User: The target is a DUF6883 domain-containing protein from the Microgenomates group: MKLPFKEKACIPKEKLTDYILSESHPVGSSKAKFFRGLGFDETNVDQLAKSILKVARTNNVKSVRKFTYGTNYIVEGVIETPIGKAVKITTVWFMKTEKSRPSFVTAYPV

The starting antibody Fv is: VH: QVQLVQSGAEVKKPGASVKVSCKAFGYTFTNYGMHWVRQAPGQGLEWVGWINTRLGVTNYAQKFQGRVTMTRDTSISTAYMELSRLRSDDTAVYYCARSLGGITIPAIWGQGTMVTVSS VL: DIQMTQSPSSVSASVGDRVTIACRASESVDEFLNWYQQRPGKAPQLLIYAADKLQSGVPSRFSGSGSGTDFTLTINSLQPEDFATYYCQQNWSTPRTFGGGTKLEIK

Predicted structure:
């Protein structure tokens, strides 16, 4: 099964700049070290967005976790990186209702 | 005002190498990536590759892999593209183009450098 | 590589006309599609990025639309300075690829 409404999946820009790539973020700093080591930085935030979106568009959902306020979908996939290395990552997508577009929550190495 | 100024036209023989420079003005050089795009006479545009100007990491179109080297010198805000083992079908205008902040597309272009490869 | 096919290859139009140029990708490029204008003897200039976002300084008579594989550049009320060649370019996959161009000529 693919991510529902995968073509409408969105990534708020600040999730990338202020969390995923932020070395000072209390939760995201280890993710920042990982993604910066692959060549992602402030000059190519769109490449990171594109890599994460490709995972959501082209891979099957690995798992689903339901809450009272919505549902998380876990999608794993291989990304191409600025340094030319291919790596596997986990991406997490939130849907408030079964008709909402998926919104990016986080990503990290497998 | 943002400006990219490229080195002058070059005439080369087959088998030679060429190195084109692109000097940046009016912005912080390491905040923006640099693309290289070429255009053969009377033809369309072809992307050659991209360099992260802060880190020096590169990404090349497969057809140029092994023949192209992109570098930069951050102390003089200058990007370089070197193409080796030149052939007559490498005759083209070579453009550098700065990205937008955080968006890696050819956005602000230099004036172009004509490279002619002939025997 | 993702092939970008533009149509028409050329178009003749008059000042004041509305012109539409199509671009088709061989596979989905999502919304990672740009449009460039190139006047004779000049470097290309970015017009539209992310399918429909107007670059700073570009007149509002230019607009872009589409997603996935099918994209359109529209020029409303054509001006003399708009006679040029227009290229689409996908930014989804490496290598980035351009369409073959559409030459807009004065009638």
């Amino acid at each position: 099964m693919k991510l529902p409404f995968k073509e409408k999946a969105c990534i708020p820009k600040e999730k990338l700049t202020d969390y995923i790539l932020s070395e000072s973020h209390p939760v995201g700093s280890s993710k920042a070290k990982f993604f910066r080591g692959l060549g992602f930085d402030e000059t190519n935030v769109d490449q990171l967005a594109k890599s994460i979106l490709k995972v959501a568009r082209t891979n099957n959902v690995k798992s689903v976790r339901k809450f009272t306020y919505g549902t998380n979908y876990i999608v794993e996939g291989v990304i191409e990186t600025p340094i030319g290395k291919a790596v596997k990552i986990t991406t997490v997508w939130f849907m408030k209702t079964e008709k909402s577009r998926p919104s990016f929550v986080t990503a990290y190495p497998v | 005002q943002v400006q990219l100024v490229q080195s002058g036209a070059e005439v080369k023989k087959p088998g030679a190498s060429v190195k084109v420079s692109c000097k940046a003005f009016g912005y912080t050089f390491t905040n923006y990536g640099m693309h290289w795009v070429r255009q053969a006479p009377g033809q369309g545009l072809e992307w050659v590759g991209w360099i992260n100007t802060r880190l020096g990491v590169t990404n090349y179109a497969q057809k140029f892999q092994g023949r192209v080297t992109m570098t930069r010198d951050t102390s003089i805000s200058t990007a370089y593209m070197e193409l080796s083992r030149l052939r007559s079908d490498d005759t083209a205008v070579y453009y550098c183009a700065r990205s937008l902040g955080g968006i890696t597309i050819p956005a602000i272009w230099g004036q172009g450098t004509m490279v002619t490869v002939s025997s | 590589d993702i092939q970008m096919t533009q149509s028409p290859s050329s178009v003749s139009a008059s000042v004041g006309d509305r012109v539409t140029i199509a671009c088709r990708a061989s596979e989905s490029v999502d919304e990672f599609l740009n449009w460039y204008q190139q006047r004779p003897g000049k470097a290309p200039q970015l017009l539209i990025y992310a399918a429909d976002k107007l670059q700073s300084g570009v007149p509002s008579r230019f607009s872009g639309s589409g997603s996935g594989t099918d994209f359109t550049l529209t020029i409303n009320s054509l001006q003399p300075e708009d006679f040029a060649t227009y290229y689409c370019q996908q930014n989804w996959s490496t290598p980035r690829t351009f369409g073959g161009g559409t030459k807009l000529e004065i009638k």

Where is the site?

Reply: It includes helical residues from Val45 to Arg57, and loops around Gly39 to Asn44 and Pro82. All structures and binding effects here are computed, not measured. HC and LC mark the antibody's heavy and light chains, each numbered sequentially; unmarked residues are the target's. Each mutant is compared with the template, the best design so far.

User: HC Arg54, in CDR-H2, forms salt bridges with Asp41 and Glu42, near Arg36. What does tyrosine in its place do to binding?

Reply: Decline, predicted to be large. No reliable pose emerges, but neutral tyrosine presumably cannot replace the charge pairing with this acidic loop.

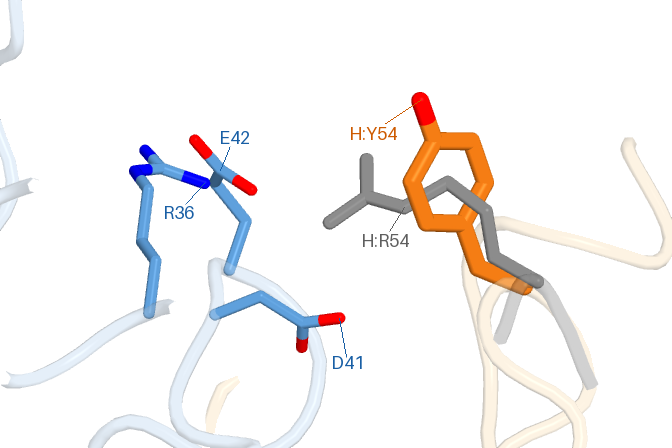
Tyrosine (orange) in place of HC Arg54 (gray), overlaid on the template's pose, with the target's Arg36, Asp41 and Glu42 in blue. In every panel, a dashed line is a polar contact in that particular model; the text counts only contacts that most of the models share.

User: Neighboring HC Leu55 rests against Gly39. Valine in its place: gain, loss, or wash?

Reply: A predicted loss. The pose is uncertain; valine may be too short to reach Gly39.

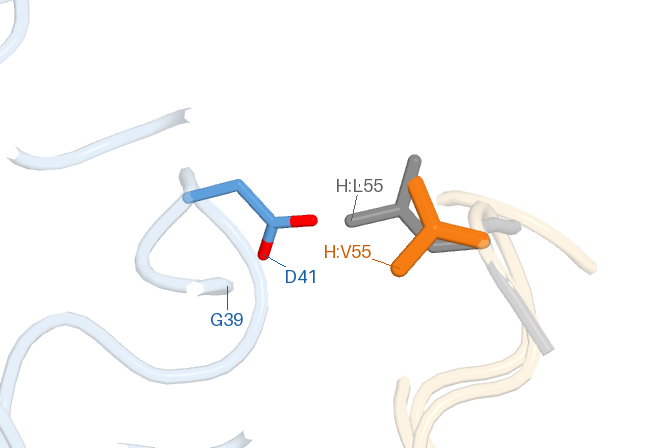
Valine in place of HC Leu55, with Gly39 and Asp41.

User: HC Thr104, in CDR-H3, contacts Asn44 and Gln47 and hydrogen-bonds to Asp46 through side chain and backbone. With asparagine in its place, does the antibody attach better?

Reply: No, it is predicted to attach less well, with no dependable pose. Perhaps the more polar amide packs poorly here.

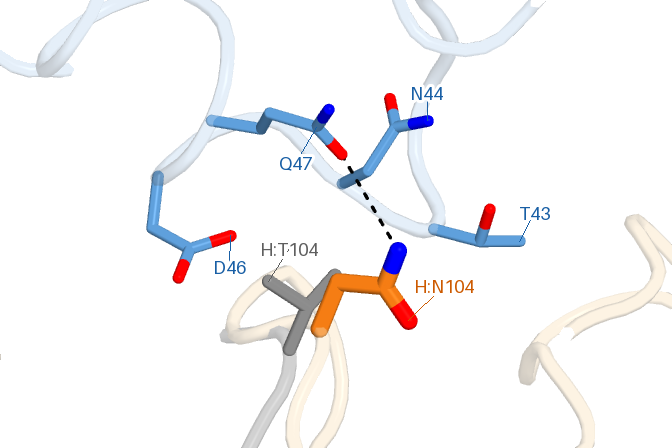
Asparagine in place of HC Thr104, with Asn44, Asp46 and Gln47.

User: Is leucine in place of that threonine an improvement over the template?

Reply: No, it is modelled as on par. Leucine keeps the Asn44 and Gln47 contacts and the backbone bond to Asp46. Nonpolar packing may offset the lost side-chain bond. Threonine stays.

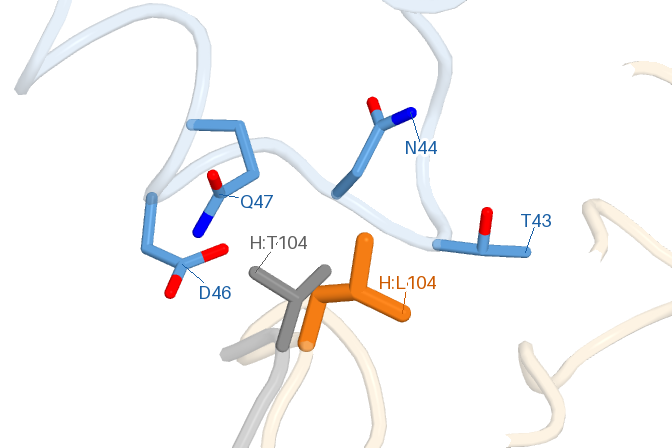
Leucine in place of HC Thr104, with Asn44, Asp46 and Gln47.

User: HC Gly102, in CDR-H3, hydrogen-bonds backbone to backbone with Val45 and Asp46. Should I expect leucine in its place to boost binding?

Reply: No, expect a steep decline. The mutant cannot be placed confidently; such close backbones probably leave no room for a side chain.

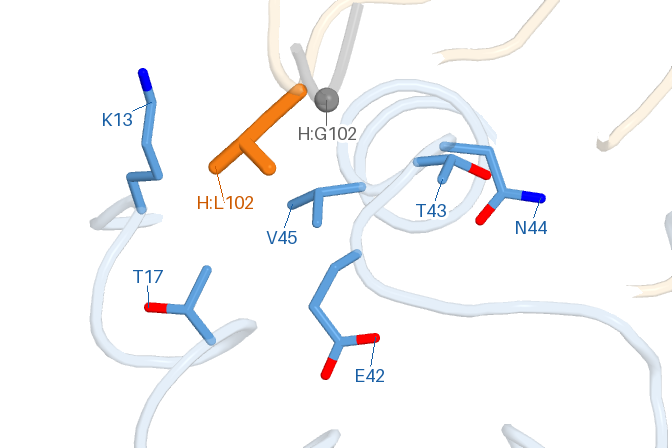
Leucine in place of HC Gly102, with Glu42 through Val45.

User: And tyrosine in place of that glycine?

Reply: Decline, by prediction. This pose is also unresolved, and crowding is again plausible.

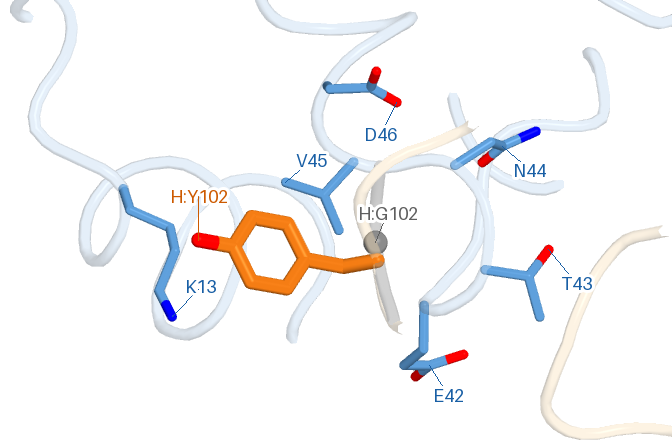
Tyrosine in place of HC Gly102, with Glu42 through Asp46.

User: LC Arg96, in CDR-L3, lies near Lys50. Tyrosine in its place: gain, loss, or wash?

Reply: A predicted gain. Tyrosine hydrogen-bonds to Lys50, likely exchanging repulsion between positive charges for a favorable contact. This mutation enters the template.

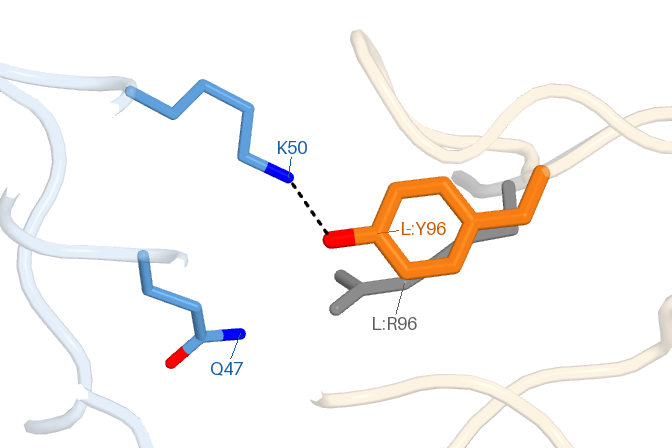
Tyrosine in place of LC Arg96, with Gln47 and Lys50.

User: HC Val57, in CDR-H2, grazes Pro82. Does asparagine in its place make the antibody attach better?

Reply: No, predicted binding is about as before. Asparagine hydrogen-bonds to Pro82's backbone, perhaps only repaying the cost of shedding water. Valine stays.

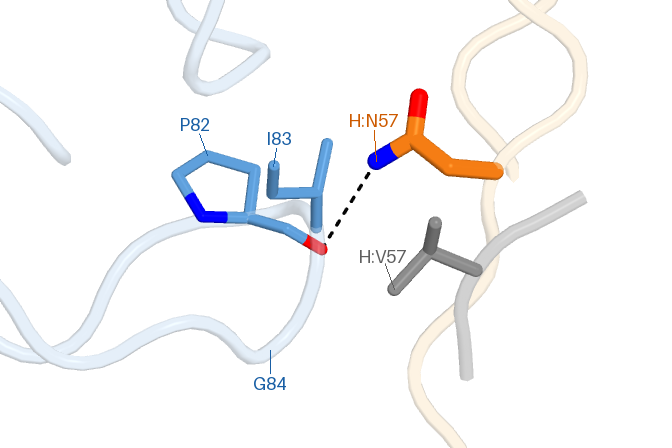
Asparagine in place of HC Val57, with Pro82, Ile83 and Gly84.

User: LC Phe32, in CDR-L1, lies against Lys50. Is leucine in its place an improvement?

Reply: No, it is a predicted step backward. Leucine still meets Lys50, and the heavy chain gains contacts, so the cause is unclear.

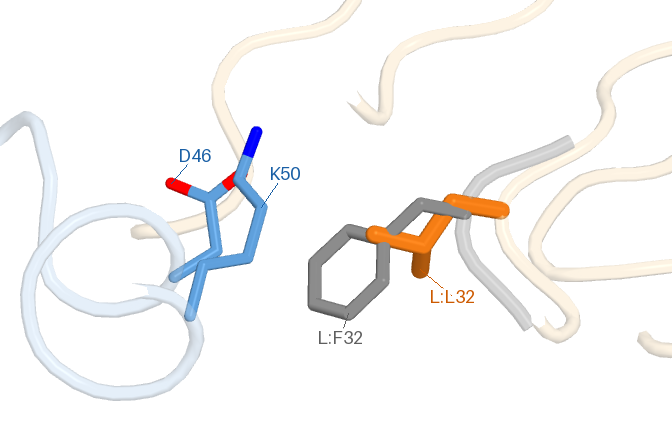
Leucine in place of LC Phe32, with Asp46 and Lys50.

User: LC Ser93, in CDR-L3, hydrogen-bonds to Lys54. Should I expect a boost from glycine in its place?

Reply: No, expect a decline. Glycine loses that bond and only brushes Lys50. It may also loosen the loop.

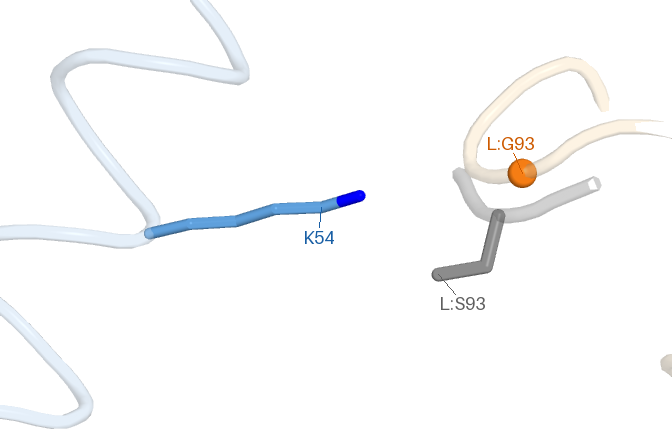
Glycine in place of LC Ser93, with Lys54.

User: In the current template, HC Arg54 pairs with Asp41. What is the verdict on tyrosine in its place now?

Reply: Decline, again predicted to be large. There is no trustworthy pose, but the missing salt bridge remains the likely cause.

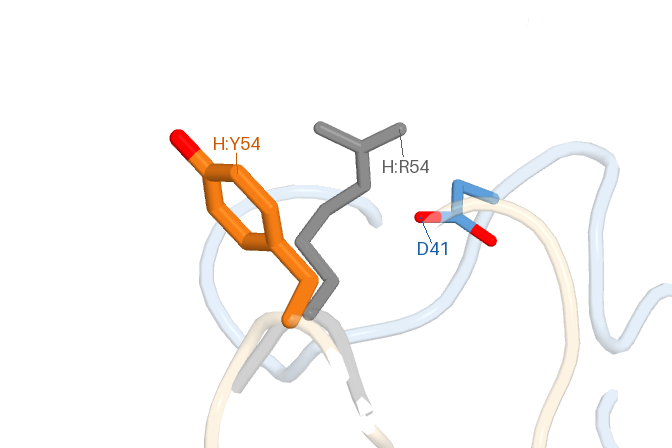
Tyrosine in place of HC Arg54, overlaid on the template's pose, with Asp41.

User: LC Trp92, in CDR-L3, covers Lys50, Leu53 and Lys54, and its backbone bonds to Lys54. Glutamine in its place: gain, loss, or wash?

Reply: A computed loss. Glutamine scarcely reaches Lys50, and LC Tyr96 loses its bond to that lysine. The broad indole probably suits the surface formed by leucine and the lysines' hydrocarbon stems.

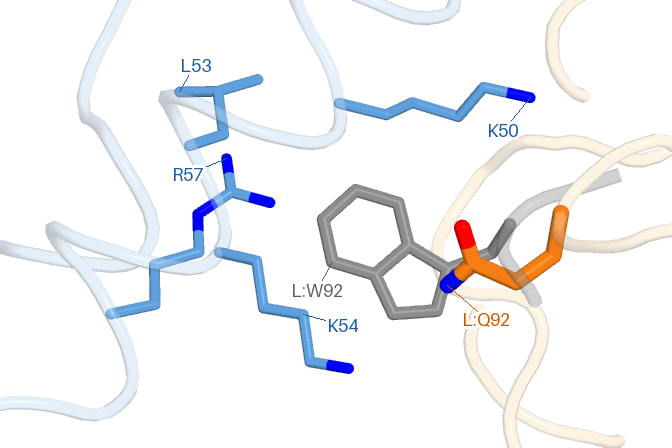
Glutamine in place of LC Trp92, with Lys50, Leu53 and Lys54.

User: HC Asn31, in CDR-H1, lightly contacts Thr43. Does the antibody attach better with methionine in its place?

Reply: No, about as before in the predictions. Methionine meets Glu42 while HC Trp50 leaves Gln47, possibly an even trade. Asparagine stays.

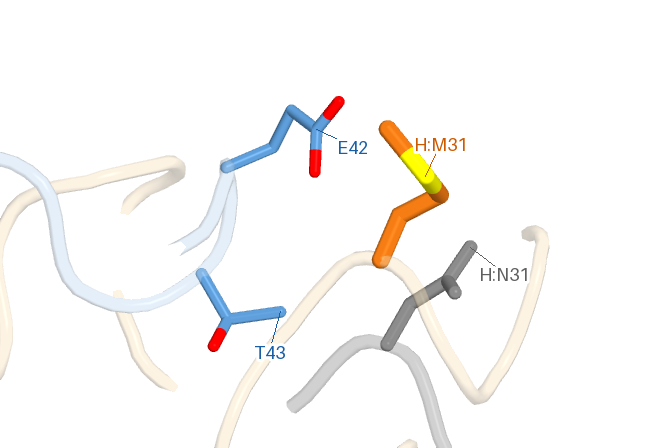
Methionine in place of HC Asn31, with Glu42 and Thr43.

User: HC Gly101, in CDR-H3, skims Glu42 and Thr43. Does tyrosine in its place improve on the template?

Reply: Yes, a predicted improvement. Tyrosine packs against both, and HC Gly102 gains a backbone bond to Thr43. The added surface probably outweighs the bonds lost from HC Gly102 to Glu42 and Val45, and from LC Asn91 to Asp46. This mutation joins the template.

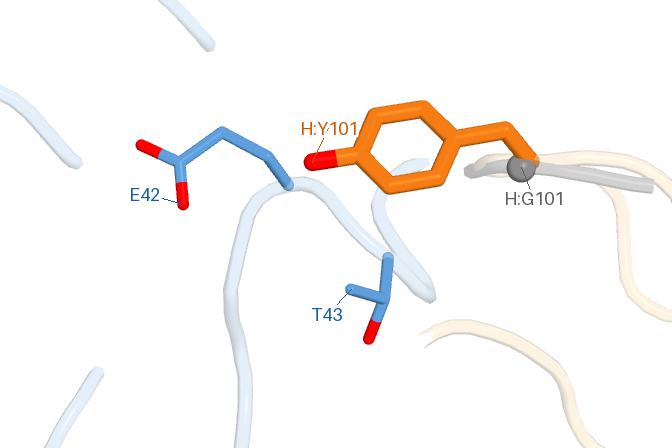
Tyrosine in place of HC Gly101, with Glu42 and Thr43.

User: HC Tyr32, in CDR-H1, has no consistent target contact. Should arginine in its place boost binding?

Reply: No, expect a decline. Arginine makes no steady contact either. The effect may be indirect, since HC Tyr101 loses Glu42 and HC Gly102 loses its bond to Thr43.

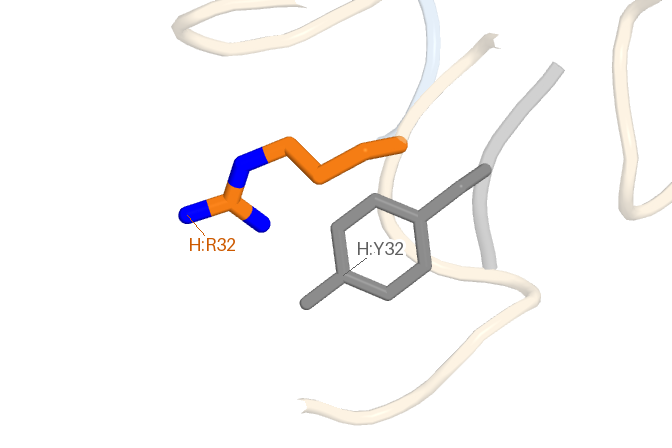
Arginine in place of HC Tyr32.

User: LC Phe32 still rests on Lys50. What follows from tryptophan in its place?

Reply: Decline, as modelled. Tryptophan reaches both Asp46 and Lys50 but may unsettle its neighbors: LC Trp92 loses Leu53, LC Ser93 loses Lys54, and HC Thr104 loses Asn44.

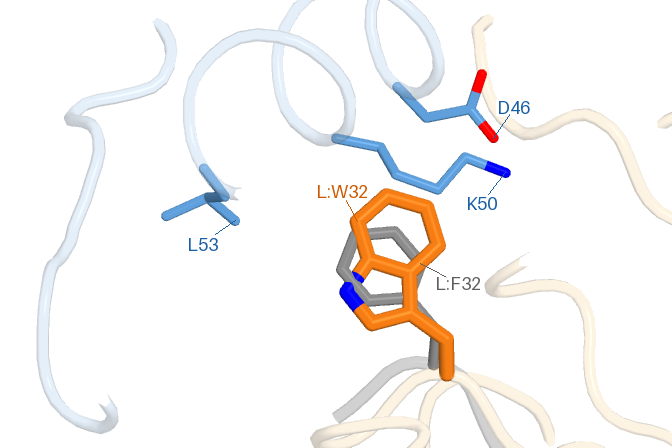
Tryptophan in place of LC Phe32, with Asp46, Lys50 and Leu53.

User: HC Ile103, in CDR-H3, grazes Thr43 and Asp46. Arginine in its place: gain, loss, or wash?

Reply: A predicted wash. Arginine forms a salt bridge with Asp46 but approaches positive Lys13, and HC Thr104 loses its backbone bond to Asp46. These effects may cancel. Isoleucine stays.

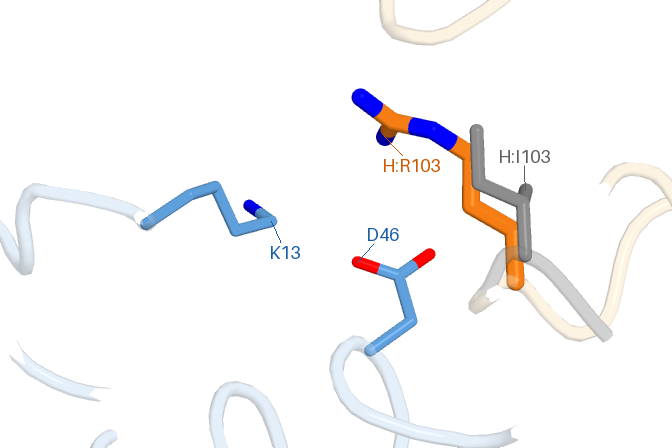
Arginine in place of HC Ile103, with Lys13 and Asp46.

User: With serine in place of LC Phe32, against Lys50, does the antibody attach better?

Reply: No, modelled binding is about as before. Serine hardly contacts Lys50, and HC Arg54's salt bridge and LC Tyr96's hydrogen bond disappear. New bonds from HC Asn52 to Asp41 and Thr43 may compensate. Phenylalanine stays.

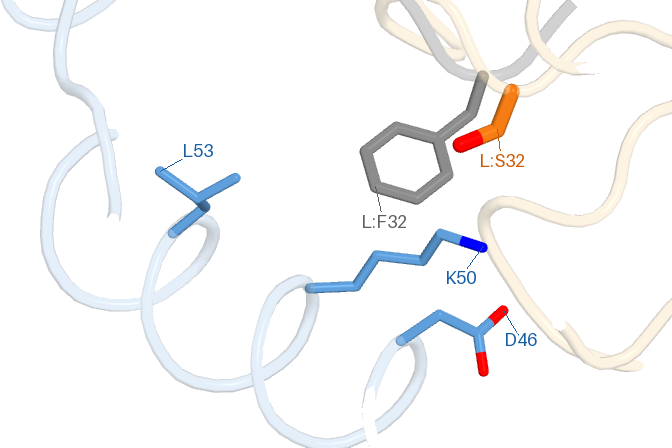
Serine in place of LC Phe32, with Asp46, Lys50 and Leu53.

User: Which design ranks highest overall?

Reply: The one with tyrosine in place of both LC Arg96 and HC Gly101: VH: QVQLVQSGAEVKKPGASVKVSCKAFGYTFTNYGMHWVRQAPGQGLEWVGWINTRLGVTNYAQKFQGRVTMTRDTSISTAYMELSRLRSDDTAVYYCARSLYGITIPAIWGQGTMVTVSS VL: DIQMTQSPSSVSASVGDRVTIACRASESVDEFLNWYQQRPGKAPQLLIYAADKLQSGVPSRFSGSGSGTDFTLTINSLQPEDFATYYCQQNWSTPYTFGGGTKLEIK

It is predicted to bind far better than the start, with moderate confidence in the interface.

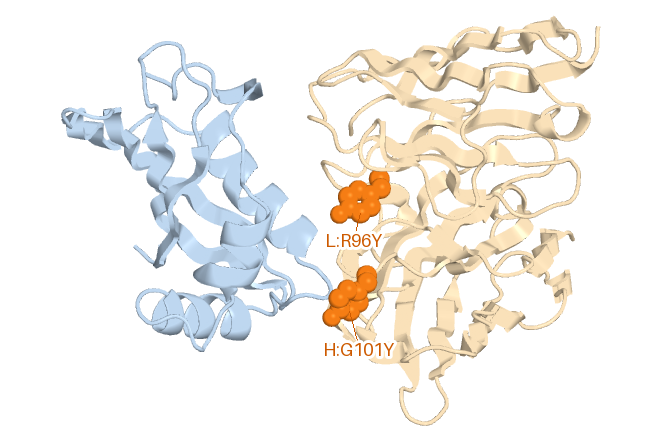
The final complex, target pale blue and antibody pale orange, with the mutated side chains as orange spheres.

User: What does this target want from a binder?

Reply: Along the acidic loop, the predictions favor a positive charge at HC 54, leucine's reach at HC 55, and tyrosine's ring at HC 101. They favor glycine at HC 102 for close backbone pairing, and threonine or leucine at HC 104 for packing against Asn44 and Gln47.

Along the basic stretch of helix, they favor a broad aromatic at LC 92 and neutral hydrogen-bonding side chains at LC 93 and LC 96.

They argue against positive charge beside Lys50, bulk at HC 102, asparagine at HC 104 and arginine at HC 32. LC 32 follows no simple size rule: phenylalanine and serine rank alike, while leucine and tryptophan fall behind.